Scientist: The target is the bacterial RNA-binding protein KhpA: MTQTVQATLEKLVKALVEHPEEVVITPIEGDGTVVFEVQVNPEDSGKIIGKKGRTINALRTIIRSSANTGTKKVIMELVG
The starting binder is an antibody Fv: VH: QVQLQQWGAGLLKPSETLSLTCAVYGGSSTKYKISWIRQPPGKGLEWIGEIYTYGFAIYNPSLKSRVTMSVDTSKNQFSLKVSSVTAADTAVYFCARISSYPEPSFVWGKGTTVTVSS VL: QSVLTQPPSASGTPGQRVSISCSGSSSNIGGNDVWWYQQLPGTAPKLLIFYNDVRPSGVPDRFSGSKSGTSASLAISGLRSEDEADYYCAAFDLDVGGWVFGTGTKVTVL

Structure prediction before any mutation:
């Protein structure tokens, strides 16, 4: 489940950026949660966030739906 | 564990520029973001904006014309400047950060009290 | 401007359940996750609930969150004297392009 959600997020993020080779997604597993820390080239942060945060909100919604069959809450955070 | 320490000038005159610093200690990550939030005396919380370690910032649109956030990545120090202050800018100013390790949380600094005299 | 509406106060006796509502709109709570903060007198806020219903480590399980439509709720079961504090909800607002906070609720333990 974590690998599948991570692969989905990676594909989506890479499709949105100009530097897909610099995309790094690091899963951090906690008690009842998984945080996917997303790193992109600094020039691409605005593309992930989107106007008024609409793009990053859509990504979070998709990832949440993608993980609905698991026992852990899935959290996405853009960190860099 | 991530810890935040804040400092800056606490007493200002109208029209001056407020300048605050938030230093980040601990944690293993070199890429993250810091949020700035303020709370006027006896009132609720207002989001000022957030800034990433590489300098990208998102501002509250109502404050954007007067607010600048910046970061010194070599020191993990984040700065907030608010220009042309008035009494309405009197508040406790907080920096805060999400922390993923060992467990997800949201860590707040202790706050810096700023008073703009009349 | 966009704010999230909370009752100004709520009260209960020790052991009771207290619920705090947070009313927003489709551009904030309707489309985004809700965060809850506790603020004890004279201190910085502390995260209680994020992503609608997730408790960070160290937050007692008597705190719970939920969301339905454009409204959210924080529940405190087994109310204790140390729960006397101000409580704020927050959500990202897609029309504003930023975070908005609730008006705050003062919980009093009788």
């Amino acid at each position: 489940m974590t690998q599948t959600v991570q692969a989905t997020l990676e594909k989506l993020v890479k499709a949105l950026v100009e530097h897909p080779e610099e995309v790094v997604i690091t899963p951090i597993e906690g008690d009842g949660t998984v945080v996917f820390e997303v790193q992109v080239n600094p020039e691409d942060s605005g593309k992930i966030i989107g106007k008024k945060g609409r793009t990053i909100n859509a990504l979070r919604t998709i990832i949440r739906s993608s993980a609905n069959t698991g026992t852990k809450k899935v959290i996405m955070e853009l960190v860099g | 564990q991530v810890q935040l320490q804040q400092w800056g000038a606490g007493l200002l005159k109208p029209s001056e520029t407020l300048s605050l610093t938030c230093a980040v200690y601990g944690g293993s990550s070199t890429k993250y973001k810091i949020s700035w939030i303020r709370q006027p005396p006896g009132k609720g919380l207002e989001w000022i904006g957030e800034i990433y370690t590489y300098g990208f910032a998102i501002y509250n649109p109502s404050l954007k014309s007067r607010v600048t956030m910046s970061v010194d990545t070599s020191k993990n120090q984040f700065s907030l400047k608010v220009s042309s202050v008035t009494a309405a800018d009197t508040a406790v100013y907080f920096c805060a950060r999400i922390s993923s390790y060992p467990e997800p949380s949201f860590v707040w600094g202790k706050g810096t009290t700023v008073t703009v005299s009349s | 401007q966009s704010v999230l509406t909370q009752p100004p106060s709520a009260s209960g006796t020790p052991g009771q359940r207290v619920s705090i509502s947070c009313s927003g709109s489709s551009s904030n709570i309707g489309g985004n996750d809700v965060w809850w903060y506790q603020q004890l007198p004279g201190t910085a806020p502390k995260l209680l609930i994020f992503y609608n219903d997730v408790r960070p480590s160290g937050v007692p399980d008597r705190f719970s969150g939920s969301k339905s439509g454009t409204s959210a709720s924080l529940a405190i079961s087994g109310l204790r004297s140390e729960d006397e504090a101000d409580y704020y909800c927050a959500a990202f607002d897609l029309d504003v392009g930023g975070w908005v906070f609730g008006t705050g609720t003062k919980v009093t333990v009788l």
What does the site look like?

Colleague: It spans strand residues such as V35, E37, K73, I75 and E77, helical residues including S45, I49, N57, R60 and R64, the K52–G53 loop, and the terminal V79 and G80. Target residues have no prefix, while H: and L: mark the binder's heavy and light chains, each numbered sequentially. All the structures and binding outcomes we discuss come from a prediction model and are not measurements.

Scientist: Is L:Y51F better, worse or the same for binding, compared with the parent, meaning the best design so far?

Colleague: Worse, by prediction. In CDR-L2, L:Y51 rests against I75 and hydrogen-bonds to E77. Phenylalanine keeps the ring but lacks the hydroxyl, and the design has no reliable docked position. That suggests the hydroxyl matters.

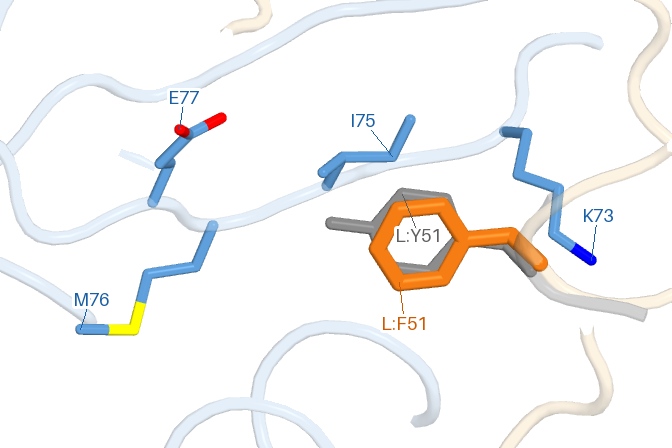
L:Y51F is shown near K73, I75, M76 and E77, with the old side chain gray, the new one orange and target residues blue. Each close-up shows one of several predicted models, with close polar atoms joined by dashes; only those that persist from model to model count as bonds in the text.

Scientist: Does binding rise after H:E103Y?

Colleague: No, predicted binding stays about flat. The CDR-H3 glutamate hydrogen-bonds to the backbone of D31, whereas tyrosine finds no lasting partner. That bond appears dispensable, but a tie leaves the parent in place.

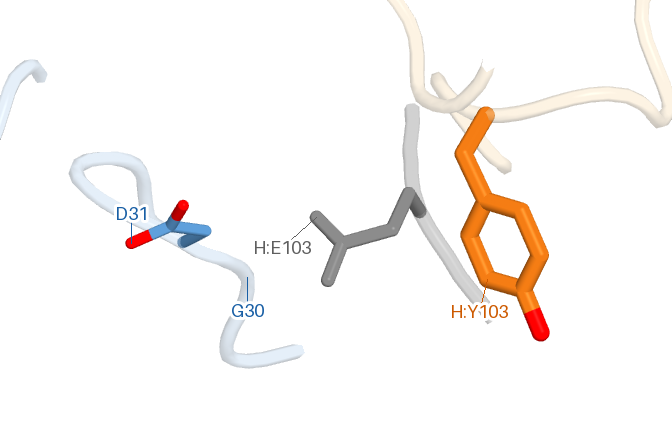
H:E103Y is shown beside G30 and D31.

Scientist: Do H:F56I and L:F50Y together weaken or strengthen the grip?

Colleague: They greatly weaken the modelled grip. In CDR-H2, H:F56 lies across S45, G46 and I49, while the framework residue L:F50 only grazes I75. A flat ring may suit the helix surface at a glycine better than branched isoleucine does. However, the new pose is uncertain, and neither substitution can be blamed alone.

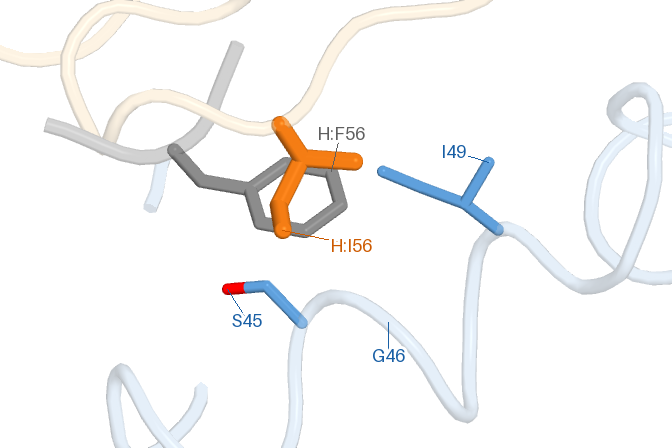
H:F56I is shown with S45, G46 and I49.

Scientist: Summarise the binding consequence of L:L94Q.

Colleague: Essentially unaltered binding is predicted. In CDR-L3, L:L94 touches R54 and N57, and its backbone hydrogen-bonds to R54. Glutamine keeps only the packing against R54. Elsewhere, CDR-H3 picks up contacts with T33 and V35, though H:E103 comes close to the like-charged D31. Leucine itself seems not to be essential.

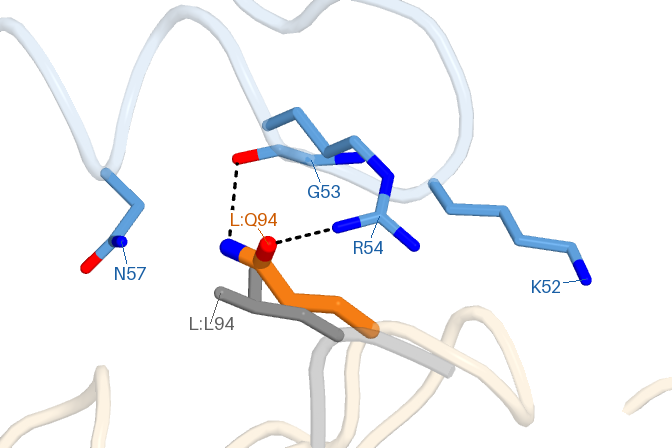
L:L94Q is shown with K52, G53, R54 and N57.

Scientist: Does L:L94W make this a better binder?

Colleague: No, a worse one is predicted. Leucine fits beside R54 and N57, but with tryptophan the binder cannot be placed with confidence. Since glutamine is tolerated, bulk is the likelier problem.

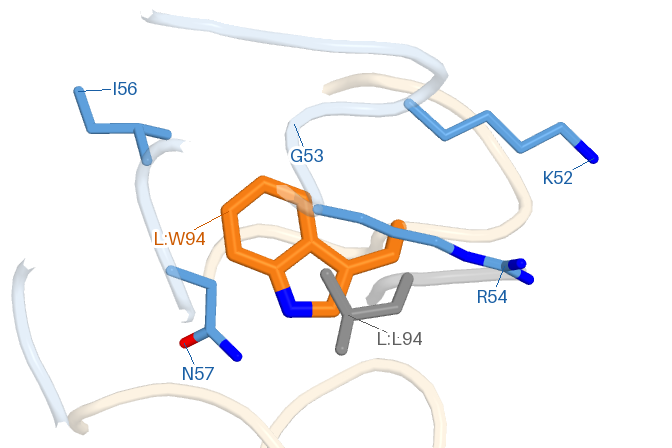
L:L94W is shown with K52, G53, R54, I56 and N57.

Scientist: Is L:F92W better, worse or the same as the parent?

Colleague: Far better in predicted binding, and this design becomes the parent. The CDR-L3 phenylalanine lies against K52 and G53. Tryptophan preserves both contacts and adds a hydrogen bond to the K52 backbone. Its ring NH is a donor that phenylalanine lacks, which plausibly explains the gain.

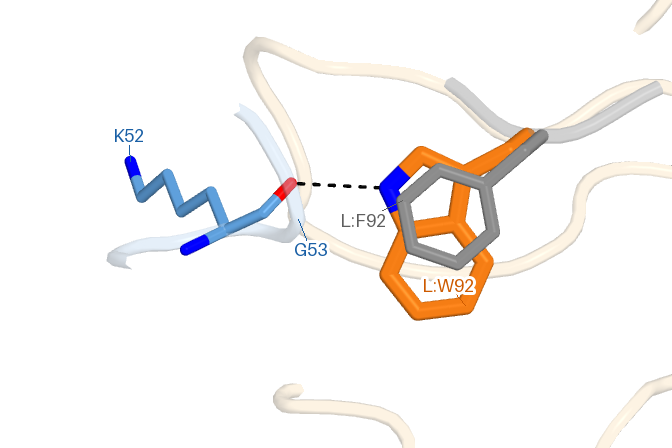
L:F92W is shown beside K52 and G53.

Scientist: Does binding rise after H:I58F?

Colleague: No, computed binding falls sharply. In CDR-H2, isoleucine touches I49, and phenylalanine reaches K52 as well. Yet packing is lost between H:K31 and Q39, H:Y52 and V79, and H:S100 and E37. The larger ring may nudge the heavy chain out of position.

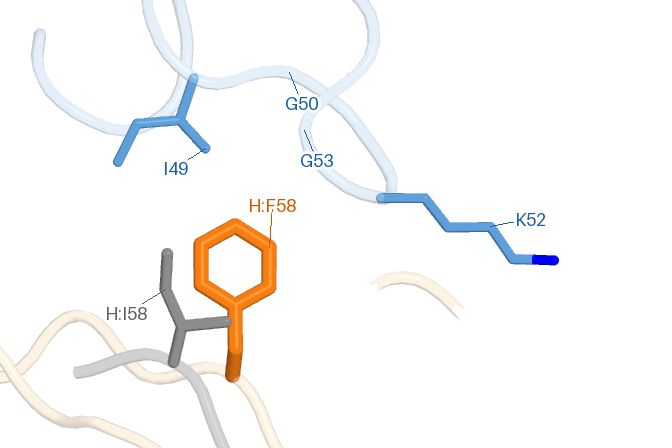
H:I58F is shown with I49, G50, K52 and G53.

Scientist: Do H:Y32M and H:F56H weaken or strengthen the grip?

Colleague: They weaken the predicted grip. In CDR-H1, H:Y32 shares a backbone-to-backbone hydrogen bond with V79, which methionine hardly reaches. Histidine, smaller and more polar than H:F56, only brushes S45 and I49, where phenylalanine covers both and G46. Either loss could be responsible.

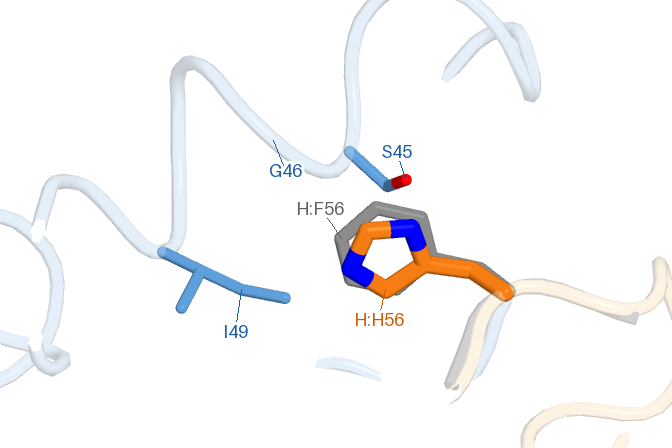
H:F56H is shown with S45, G46 and I49.

Scientist: Summarise the consequence of H:F56W with L:N32L.

Colleague: Reduced binding is expected. Tryptophan still covers S45, G46 and I49, and leucine in CDR-L1 turns a marginal contact with N57 into packing. But N57 loses its contact with L:L94 and its hydrogen bond to the L:G31 backbone, and H:E103 lets go of D31. One or both substitutions may disturb the surrounding fit.

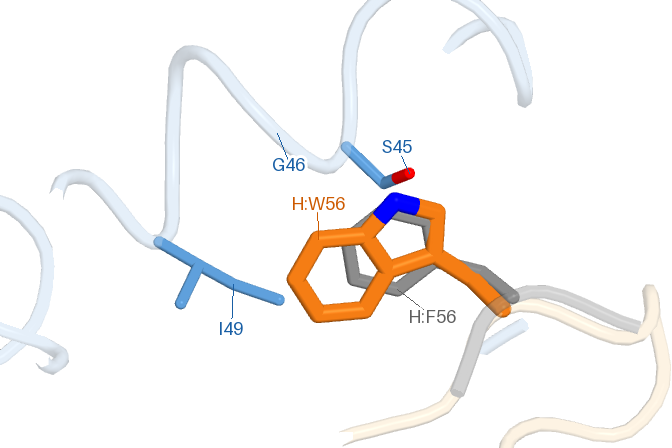
H:F56W is shown with S45, G46 and I49.

Scientist: Does L:D33L make a better binder?

Colleague: No, the prediction is a far worse one. In CDR-L1, L:D33 forms a salt bridge with R64. Leucine offers arginine neither a charge nor a side-chain hydrogen bond, and no trustworthy pose emerges. The salt bridge looks like an anchor.

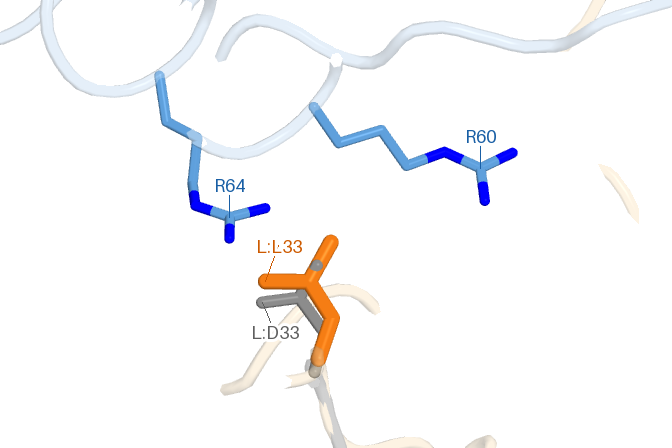
L:D33L is laid onto the earlier design's pose, beside R60 and R64.

Scientist: Is L:V54N better, worse or the same?

Colleague: Worse, as modelled. This CDR-L2 valine sits against K73, while asparagine only skims T33 and K73. Heavy-chain contacts with I49, E77 and D31 also disappear. A nonpolar side chain probably suits the hydrocarbon stem of the lysine better.

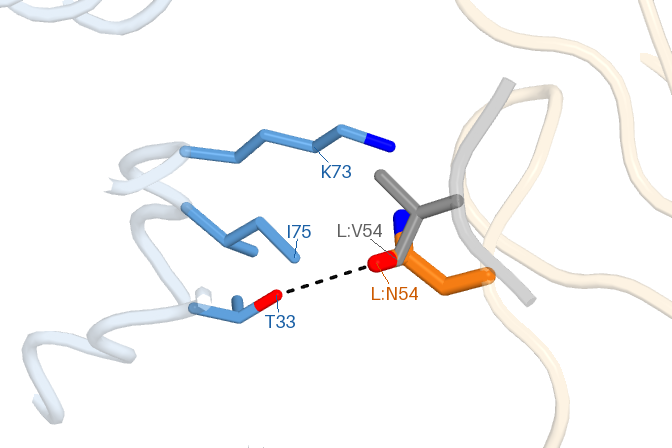
L:V54N is shown with T33, K73 and I75.

Scientist: Does binding rise after H:Y101S with L:N32T?

Colleague: Yes, predicted binding rises, and both substitutions pass into the parent. In CDR-H3, serine gives up most of tyrosine's contact with I28. In CDR-L1, threonine settles against N57, which asparagine scarcely meets. The L:G31 backbone bond to N57 goes, but L:Y51 gains packing with R60, and L:D53 with K73. The light chain may seat more closely, though the credit belongs to the pair.

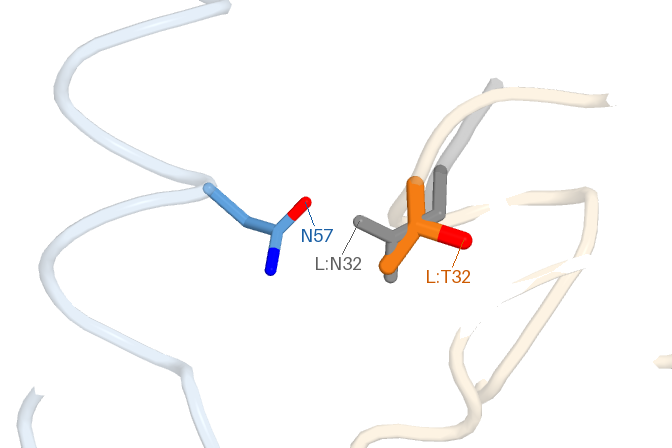
L:N32T is shown beside N57.

Scientist: Does L:D33Q weaken or strengthen the grip?

Colleague: It weakens the computed grip. The R64 salt bridge gives way to glancing contacts with N57, R60 and R64, and hydrogen bonds rearrange elsewhere. With both polar glutamine and nonpolar leucine falling short, the negative charge is probably what counts.

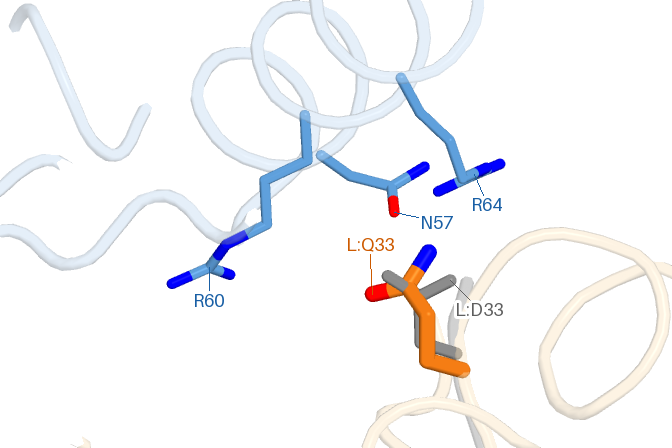
L:D33Q is shown with N57, R60 and R64.

Scientist: Summarise the consequence of L:V54L with L:V96H.

Colleague: Predicted binding is about unaltered, so the parent stays. Leucine meets T33, K73 and I75, just as L:V54 does in the current parent, consistent with a nonpolar preference there. In CDR-L3, both L:V96 and its replacement only graze K52, so that position seems to contribute little.

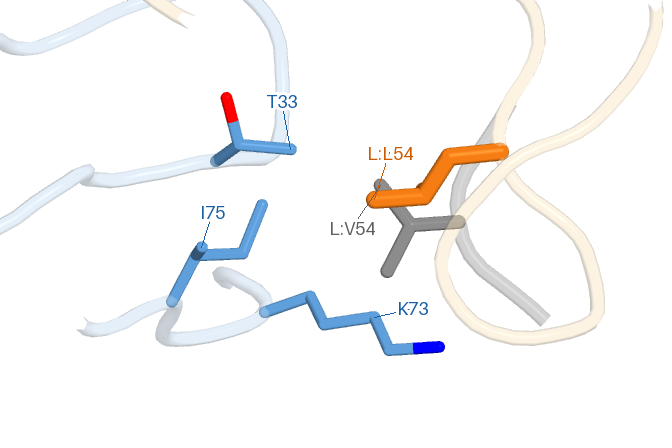
L:V54L is shown with T33, K73 and I75.

Scientist: Does H:S100F make a better binder?

Colleague: Yes, by prediction it does, and this design becomes the parent. The CDR-H3 serine hydrogen-bonds to E37, whereas phenylalanine lies against V35 and E77. Among other shifts, H:T53 gains a hydrogen bond to the G80 backbone and H:S101 meets I28, while H:Y32 loses its bond to V79 and H:P104 leaves V35. Covering the strand surface with a ring appears to outweigh the losses, although the rearrangement may also help.

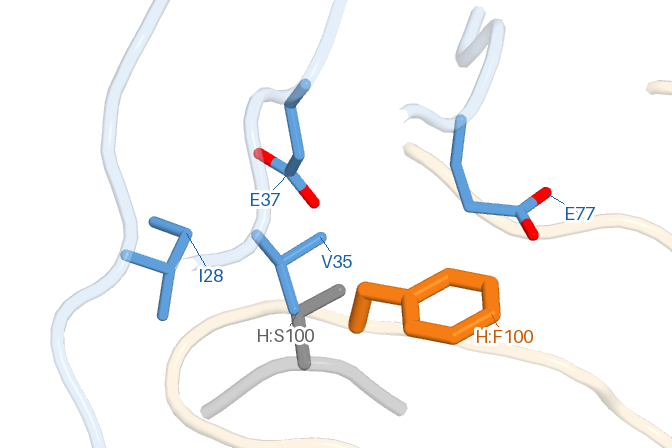
H:S100F is shown with I28, V35, E37 and E77.

Scientist: Is L:G97D better, worse or the same?

Colleague: About the same in predicted binding, so it is not kept. The CDR-L3 glycine hardly reaches K52, and aspartate rests against it without forming a salt bridge. L:F50 gains contact with I75, but L:W92 loses G53, L:L94 loses N57, and H:Y54 loses packing with S45. These changes may cancel out.

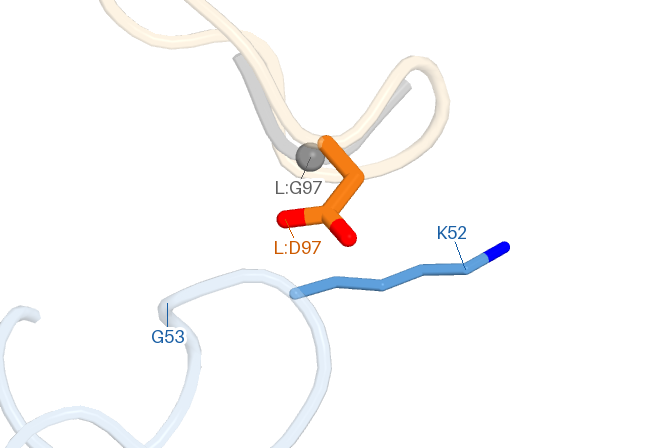
L:G97D is shown beside K52 and G53.

Scientist: Does binding rise after H:Y54T?

Colleague: No, modelled binding stays roughly level. The CDR-H2 tyrosine touches P42, S45 and G80, and hydrogen-bonds to S45. Threonine retains only P42 and G80, and the neighbouring H:T53 loses a bond to G80. The S45 interaction apparently adds little, and the parent stands.

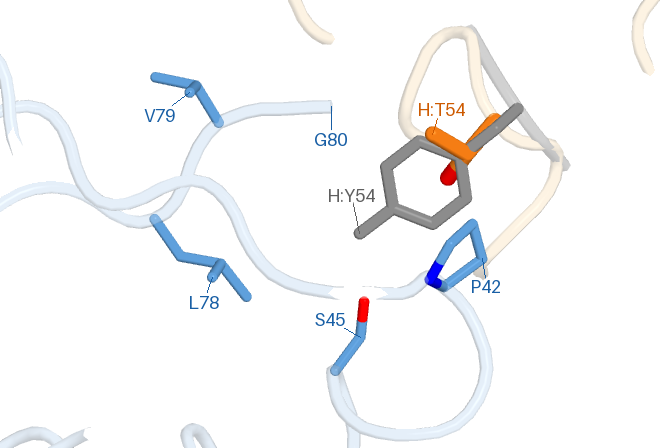
H:Y54T is shown with P42, S45, L78, V79 and G80.

Scientist: Does H:Y54A weaken or strengthen the grip?

Colleague: Neither, the predicted grip is essentially unchanged. Alanine also gives up S45 and keeps P42 and G80. Its backbone hydrogen-bonds to that of G80, and H:Y52 gains contact with G80 as H:K31 leaves V79. Together with threonine, it suggests that the ring is optional here.

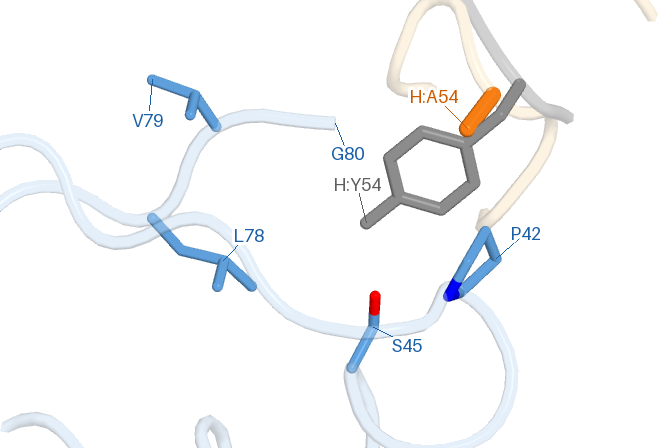
H:Y54A is shown with P42, S45, L78, V79 and G80.

Scientist: Which design ranks best overall?

Colleague: The one carrying L:F92W, H:Y101S, L:N32T and H:S100F. It is predicted to bind far better than the start, and its interface is modelled with confidence.
Its sequence is: VH: QVQLQQWGAGLLKPSETLSLTCAVYGGSSTKYKISWIRQPPGKGLEWIGEIYTYGFAIYNPSLKSRVTMSVDTSKNQFSLKVSSVTAADTAVYFCARISFSPEPSFVWGKGTTVTVSS VL: QSVLTQPPSASGTPGQRVSISCSGSSSNIGGTDVWWYQQLPGTAPKLLIFYNDVRPSGVPDRFSGSKSGTSASLAISGLRSEDEADYYCAAWDLDVGGWVFGTGTKVTVL

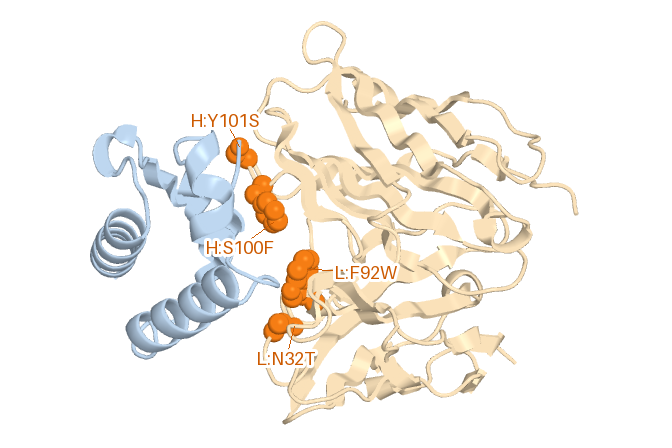
The whole final complex is shown with the target pale blue, the binder pale orange and the side chains that differ from the start as orange spheres.

Scientist: What does this target want from a binder?

Colleague: On the light chain, the predictions favor well-placed polar groups: a negative charge at L:D33 facing R64, the hydroxyl of L:Y51 by E77, and L:W92, which both covers the K52–G53 loop and bonds to its backbone. L:D53 and L:D95 add salt bridges to K73 and R54, although no substitution tests them. At L:V54 they favor a modest nonpolar side chain.

On the heavy chain, they favor an aromatic H:F100 over V35 and E77, and a compact H:I58 against I49. H:S101 and L:T32 are supported as a pair. H:F56 is worth keeping on the helix, with the caveat that every replacement comes with a second substitution. H:Y54 tolerates smaller residues, and H:E103 and L:G97 each tolerate the one alternative tried.

The predictions argue against neutralising L:D33, removing the L:Y51 hydroxyl, putting asparagine at L:V54, or placing bulky rings at H:I58 and L:L94. They favor a larger side chain only where it fits, so weigh each new contact against what the rest of the interface gives up.